Scientist: The target is the bacterial large ribosomal subunit protein uL22: MEAVAVARYVRMSPRKLRLVADEIRGYEVAEALDILKYTNKRAIEPIYKLIRSASANAQVKSEAVDTAKMYIKKILVDEGPILKRFRPRARGRAARIRKRTSHVTVVISD

The starting binder is a nanobody, numbered sequentially along its chain: QVQLVETGGGLVQPGGSLRLSCTASGFVDFSRVSTWYRQAPGKQRELVAVIFGSDGRTNYTDSVRGRFTISRDNTKNMVYLQMNSLKPEDTAVYYCNVYSSSSWGQGTQVTVSS

Computed backbone of the complex, before any changes:
Amino acid sequence: MEAVAVARYVRMSPRKLRLVADEIRGYEVAEALDILKYTNKRAIEPIYKLIRSASANAQVKSEAVDTAKMYIKKILVDEGPILKRFRPRARGRAARIRKRTSHVTVVISD
Amino acid sequence: QVQLVETGGGLVQPGGSLRLSCTASGFVDFSRVSTWYRQAPGKQRELVAVIFGSDGRTNYTDSVRGRFTISRDNTKNMVYLQMNSLKPEDTAVYYCNVYSSSSWGQGTQVTVSS
Repeated sequence: MEAVAVARYVRMSPRKLRLVADEIRGYEVAEALDILKYTNKRAIEPIYKLIRSASANAQVKSEAVDTAKMYIKKILVDEGPILKRFRPRARGRAARIRKRTSHVTVVISD
Repeated sequence: QVQLVETGGGLVQPGGSLRLSCTASGFVDFSRVSTWYRQAPGKQRELVAVIFGSDGRTNYTDSVRGRFTISRDNTKNMVYLQMNSLKPEDTAVYYCNVYSSSSWGQGTQVTVSS
């Protein structure tokens, strides 16, 4: 059986998220969550929450499944829209910055 | 299937050092994370150290930070844990993992006792 969770418009670049995603693809859910706790914090939070959402979705589909022993079958990171912001940089003039976003899909399976 | 063999454990006095080795048979994708876990009697298995495949960064649980060093040698299919300044609280069976958890090895016993 499979369960899916999707997070759209994550305010983190696809590159940063893919580095984390590539490390944990194929691991059991329990191990992936352990590993993410020891990753640099900002990149892991969206993926950590998403894996937990996929686990909850699996539990809704099947009362008997042990979601901790399911594995990460797919984790896909797509580029989302670029957000443009102004940030104070020098006195009297704000600098324009660009913030990348991502869409992340997690599939867990037994 | 990847089979894992942990070696290098033993009996040491507090303050001593040990170097654990993890040999993996079969294909190992070192672009993926490698880890060391430990399990003390009557306790759950806990993550001790990680090394990330993407950039070789490492991290550690707080109780071992500054004392333990995880490393690997991709040419030999080996992962290592250098343990310095050992304490009785480090007494446990140590396990490596280089891929899926379904292939845990037997582990290697580390005993720190005066």

Where do they meet?

Colleague: On a helical patch of the target carrying Glu23, Glu31, Asp34, Ile35 and Tyr38, bordered by loop residues including Arg25, Gly26 and Tyr27. All structures and binding outcomes here are computed, with no experiment behind them.

Scientist: Taking the starting design as the reference, is binding worse or better with p.Ser102Arg?

Colleague: Better, by prediction. In CDR3, Ser102 only grazes the target's Glu28, whereas arginine reaches the target's Tyr71, and the binder's Tyr99 gains contacts too. The longer reach probably helps. This becomes the reference.

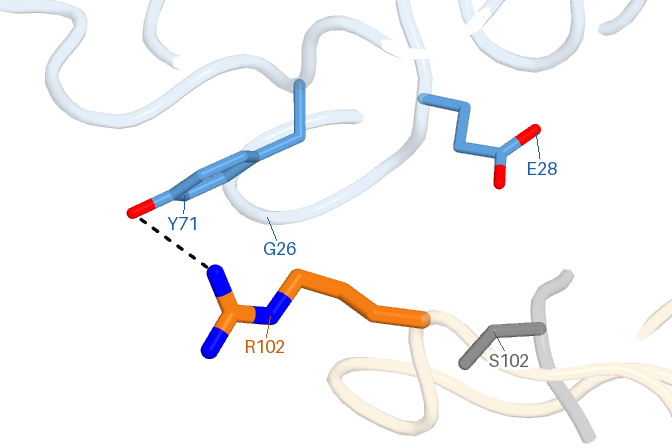
The p.Ser102Arg site, with the old side chain gray, the new one orange, and target Gly26, Glu28 and Tyr71 blue. Here and below, any dashes link polar atoms that lie close in one sampled model; the text follows the consensus of the predictions, so the two can differ.

Scientist: Would you expect p.Phe52Pro with p.Tyr99Arg to help engagement?

Colleague: No, they should hinder it. Phe52 in CDR2 rests against target Glu23, Ile35 and Thr39, while proline merely brushes Glu23. Arg99 keeps the backbone hydrogen bond to target Tyr27 but loses the tyrosine's packing. Either missing ring could be responsible.

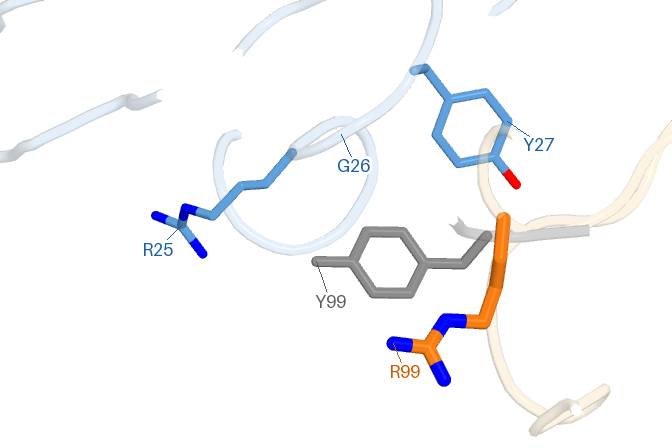
The p.Tyr99Arg site with target Arg25, Gly26 and Tyr27.

Scientist: Would p.Val33Arg with p.Gly53Asn strengthen the grip?

Colleague: No, the predicted grip is far weaker. Val33 in CDR1 nestles among target Glu23, Tyr27 and Ile35, and Gly53's backbone hydrogen-bonds to Glu23. The mutant cannot be placed reliably, so crowding by the larger side chains is only a guess.

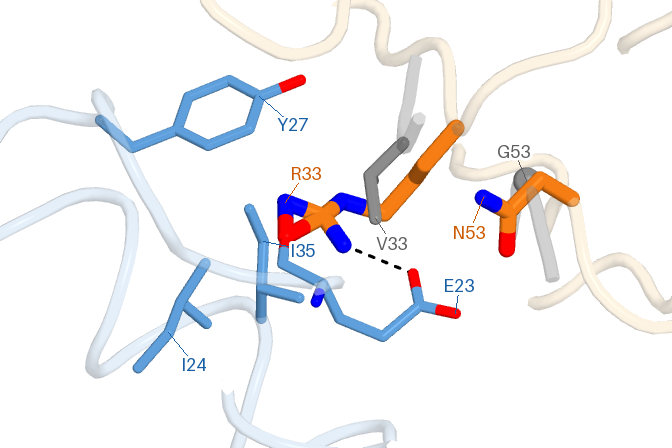
The p.Val33Arg and p.Gly53Asn sites with target Glu23, Tyr27 and Ile35.

Scientist: So if I introduce p.Arg57Ser, does binding go down?

Colleague: No, it is predicted to hold steady. This removes a CDR2 positive charge near target Lys41, which now forms a salt bridge with binder Asp55. Tyr99 loses contacts, though, perhaps offsetting that gain. The reference stays.

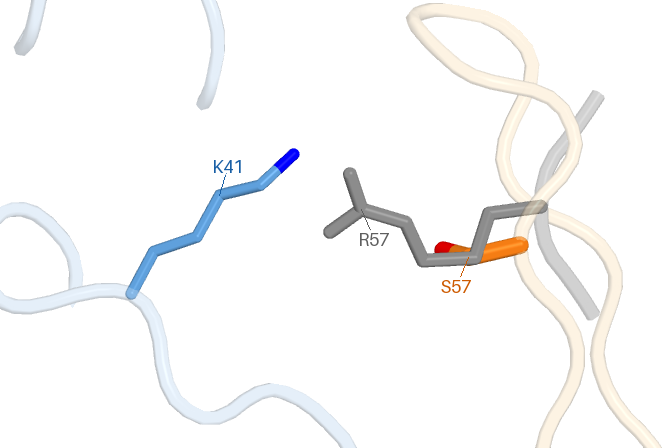
The p.Arg57Ser site with target Lys41.

Scientist: Does p.Val33Thr bring stronger binding than the reference?

Colleague: No, modelled binding about matches it, so valine stays. Threonine has a similar shape, and its hydroxyl allows hydrogen bonds to target Glu23, but packing against target Tyr27 is lost. It looks like an even trade.

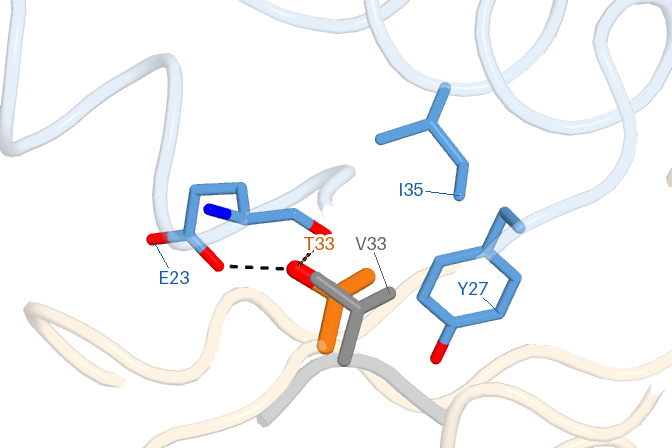
The p.Val33Thr site with target Glu23, Tyr27 and Ile35.

Scientist: Does p.Ser54Lys weaken binding?

Colleague: No, predicted binding looks unaffected. Ser54 in CDR2 hydrogen-bonds to target Glu23, while lysine finds no lasting partner despite the acids nearby. Those bonds seem dispensable, but with nothing gained the reference stands.

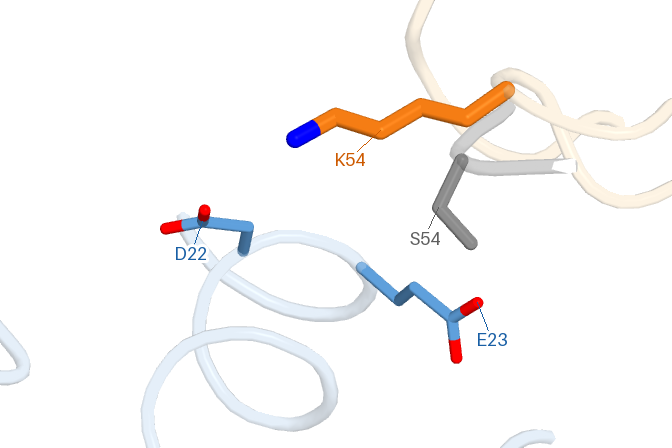
The p.Ser54Lys site with target Asp22 and Glu23.

Scientist: Is binding worse or better with p.Val33Asn?

Colleague: Neither, in the prediction. Asparagine keeps the backbone hydrogen bond to target Tyr27 and gives up valine's packing. Binder Arg32 settles against Tyr27, which may compensate. The mutation is not kept.

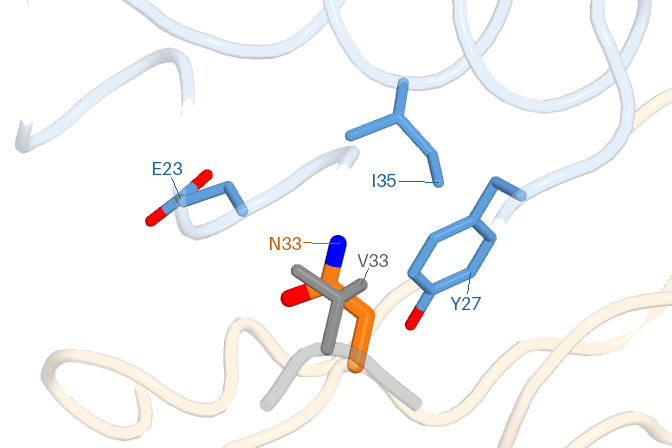
The p.Val33Asn site with target Glu23, Tyr27 and Ile35.

Scientist: Would you expect p.Val33Trp with p.Tyr99Phe to help?

Colleague: No, engagement should suffer. Tryptophan spreads across target Tyr27, Glu31, Ala32 and Ile35, but Phe99 lacks the backbone bond to Tyr27, and binder Gly53 and Phe52 lose contacts with target Glu23 and Thr39, respectively. Bulk may displace CDR2, though the two mutations cannot be separated.

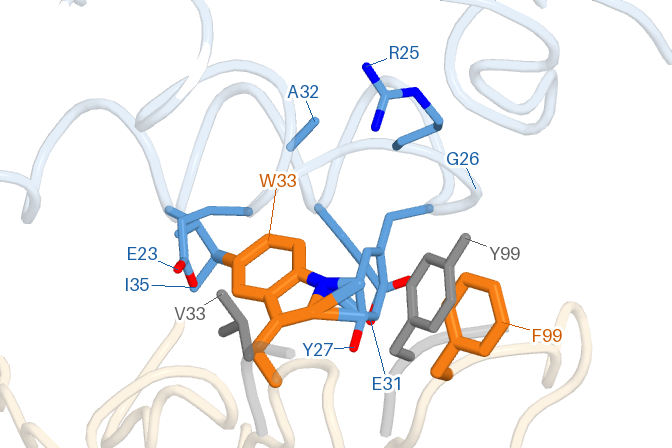
The p.Val33Trp and p.Tyr99Phe sites with target Glu23, Tyr27, Glu31 and Ile35.

Scientist: Would p.Phe52Arg with p.Asp55Ser strengthen the grip?

Colleague: No, computed binding stays roughly where it was. Arginine forms a salt bridge with target Glu23 but loses target Ile35, plausibly balancing out. Neither residue at binder position 55 makes steady contact. The pair is set aside.

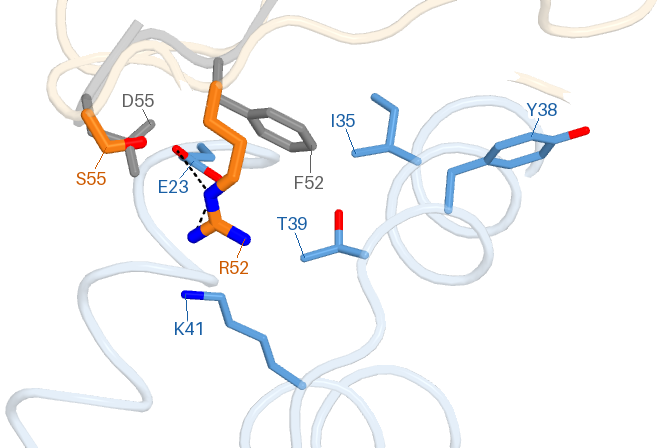
The p.Phe52Arg and p.Asp55Ser sites with target Glu23, Ile35, Thr39 and Lys41.

Scientist: If I introduce p.Arg32Tyr, does binding go down?

Colleague: Yes, it is predicted to drop. Arg32 in CDR1 hydrogen-bonds to the backbone of target Asp22 and Arg25, while tyrosine only skims Asp22. Arginine's flexible reach and multiple donors apparently outweigh the like charge on Arg25.

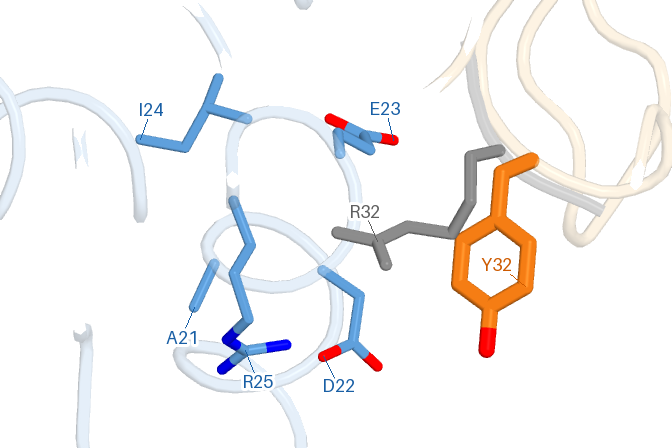
The p.Arg32Tyr site with target Asp22 and Arg25.

Scientist: Does p.Tyr99Gly bring stronger binding than the reference?

Colleague: Yes, stronger binding is predicted. Glycine gives up the tyrosine's packing on target Arg25 and Tyr27 and its backbone bond to Tyr27. However, binder Arg32 now lies against Tyr27, Thr35 hydrogen-bonds to target Glu31, and Asn97 leans on that glutamate. Removing the ring may let its neighbours seat better. This is the new reference.

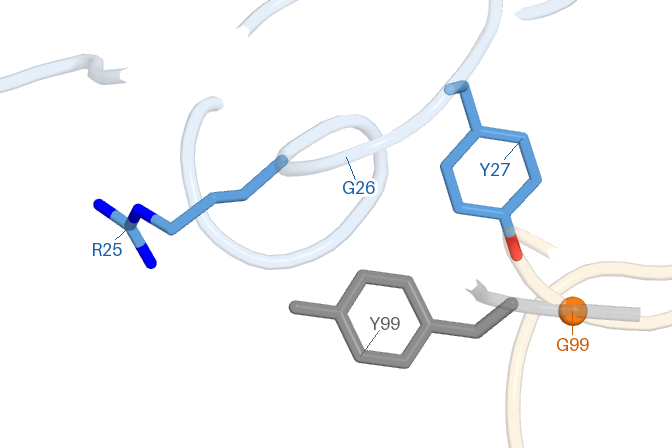
The p.Tyr99Gly site with target Arg25, Gly26 and Tyr27.

Scientist: Does p.Val33Thr with p.Ser100Gly weaken binding?

Colleague: No, the pair is predicted to strengthen it, and both are carried forward. Thr33 hydrogen-bonds to target Glu23 while retaining packing with Tyr27 and Ile35. Gly100 has less contact with target Gly26 and Tyr27 than serine does, yet binder Thr35 gains packing with target Glu31 and Ile35. Threonine alone is neutral in the earlier background, so the gain may depend on the glycines.

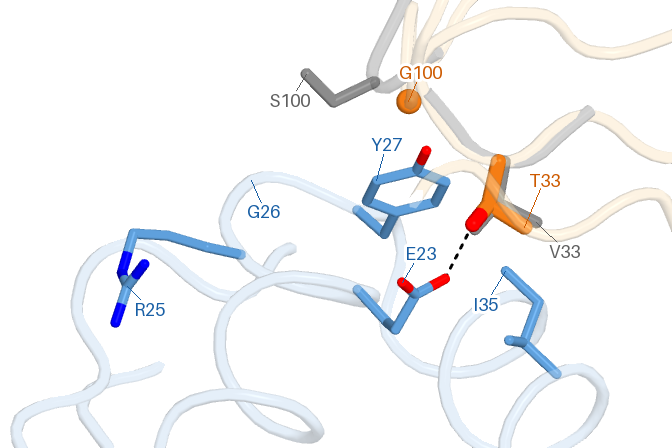
The p.Val33Thr and p.Ser100Gly sites with target Glu23, Gly26, Tyr27 and Ile35.

Scientist: Is binding worse or better with p.Phe52Arg alone?

Colleague: Worse, as modelled. The ring now covers target Glu23, Ile35, Tyr38 and Thr39. Arginine hardly reaches Glu23 or Thr39, and this time has no salt bridge to offset the lost packing, which probably explains the difference.

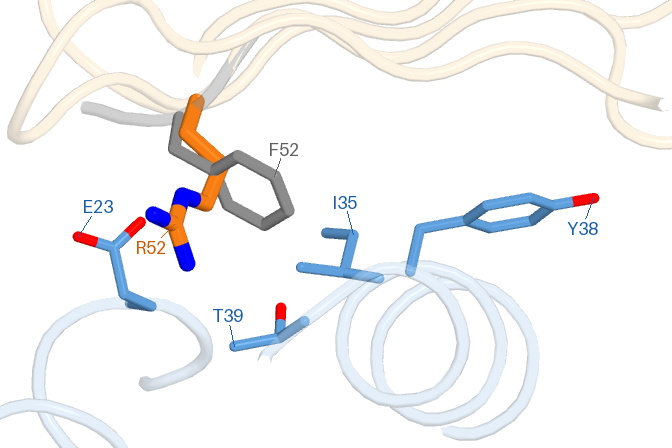
The p.Phe52Arg site with target Glu23, Ile35, Tyr38 and Thr39.

Scientist: Would you expect p.Thr33Asn to help engagement?

Colleague: No, it should hinder it. Asparagine holds on to target Tyr27 but loses Glu23 and Ile35, and binder Thr35 lets go of target Glu31 and Ile35. Asparagine is tolerated in the earlier reference, so this tighter arrangement may be more demanding.

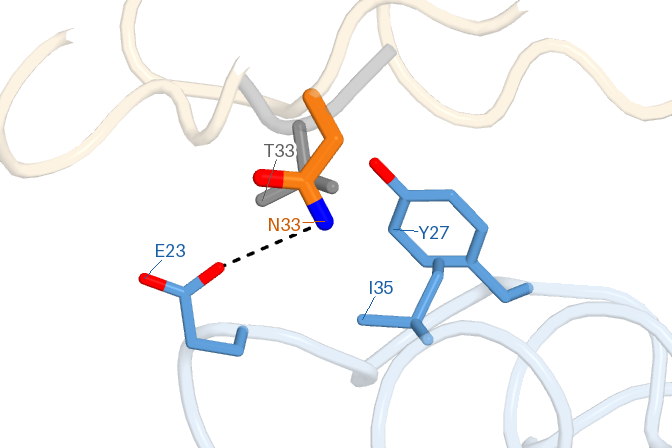
The p.Thr33Asn site with target Glu23, Tyr27 and Ile35.

Scientist: Would p.Gly99Asn strengthen the grip?

Colleague: No, it weakens the predicted grip. Both residues just brush target Tyr27, so direct contacts don't explain it. Elsewhere, binder Arg102 loses its hydrogen bond to target Gly26's backbone and Thr35 its packing with target Glu31, suggesting that glycine lets CDR3 adopt a better shape.

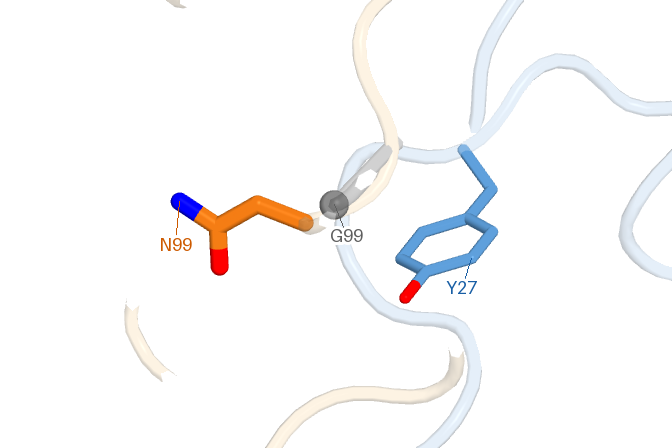
The p.Gly99Asn site with target Tyr27.

Scientist: If I introduce p.Thr33Val with p.Arg102His, does binding go down?

Colleague: Yes, predicted binding drops sharply. Valine cannot make threonine's side-chain bond to target Glu23. Histidine still meets target Tyr71 but loses Gly26 and Tyr27, and binder Thr35 and Asn97 lose contacts with target Glu31. Neither mutation can be blamed alone.

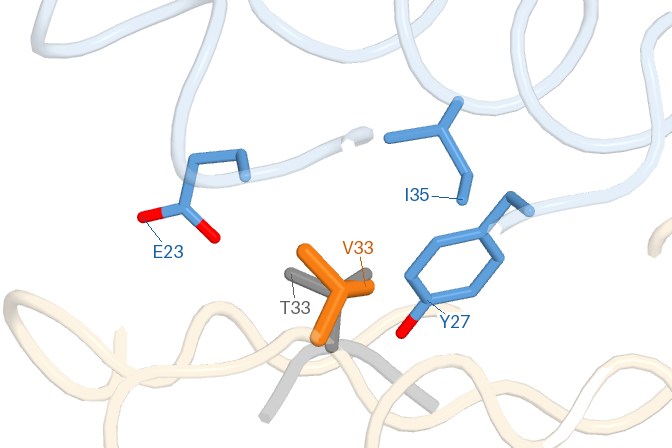
The p.Thr33Val site with target Glu23, Tyr27 and Ile35.

Scientist: Does p.Val50Thr bring stronger binding than the reference?

Colleague: No, binding is predicted to weaken greatly. Val50 in CDR2 sits against target Tyr38. Threonine makes no stable contact, and binder Phe52 loses Tyr38 too. The shapes are similar, so the likely problem is a hydroxyl in a hydrophobic cluster.

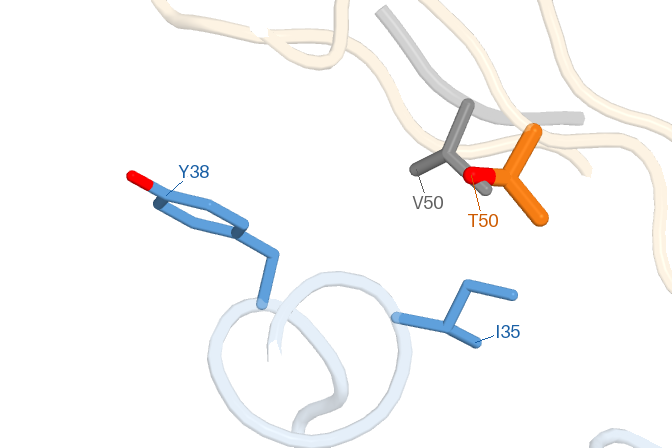
The p.Val50Thr site with target Ile35 and Tyr38.

Scientist: Which design comes out best overall?

Colleague: The one carrying p.Val33Thr, p.Tyr99Gly, p.Ser100Gly and p.Ser102Arg. It is predicted to bind far better than the start, with moderate confidence in the interface: QVQLVETGGGLVQPGGSLRLSCTASGFVDFSRTSTWYRQAPGKQRELVAVIFGSDGRTNYTDSVRGRFTISRDNTKNMVYLQMNSLKPEDTAVYYCNVGGSRSWGQGTQVTVSS

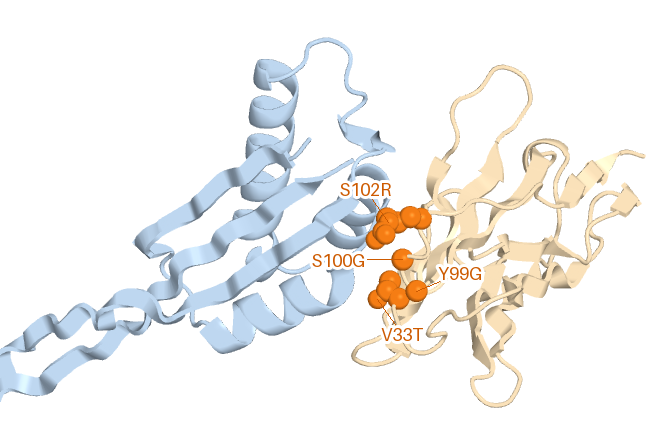
The final complex, with the target pale blue, the binder pale orange, and side chains that differ from the start as orange spheres.

Scientist: What does this target want from a binder?

Colleague: The predictions favor hydrophobic cover for the target's Ile35 and Tyr38, supplied by the binder's Val50 and Phe52, with framework Leu47 alongside. The target's acids are met by neutral hydrogen-bonding side chains: Thr33 for Glu23, Thr35 and Asn97 for Glu31, and Tyr37 for Asp34, although only position 33 is varied in these steps. Arginines at binder positions 32 and 102 suit the edge, reaching the target's backbone and lying against its tyrosines. Glycine is favored at 99, and at 100 alongside Thr33.

The predictions argue against a polar residue at 50, losing the ring at 52, replacing Arg32 with tyrosine or restoring a side chain at 99. Bulk at 33 is suspect, though it appears only in paired mutations. Matching charges at 54 or 57 brings no predicted gain, and a mutation that is neutral in one step can be costly once its neighbours change.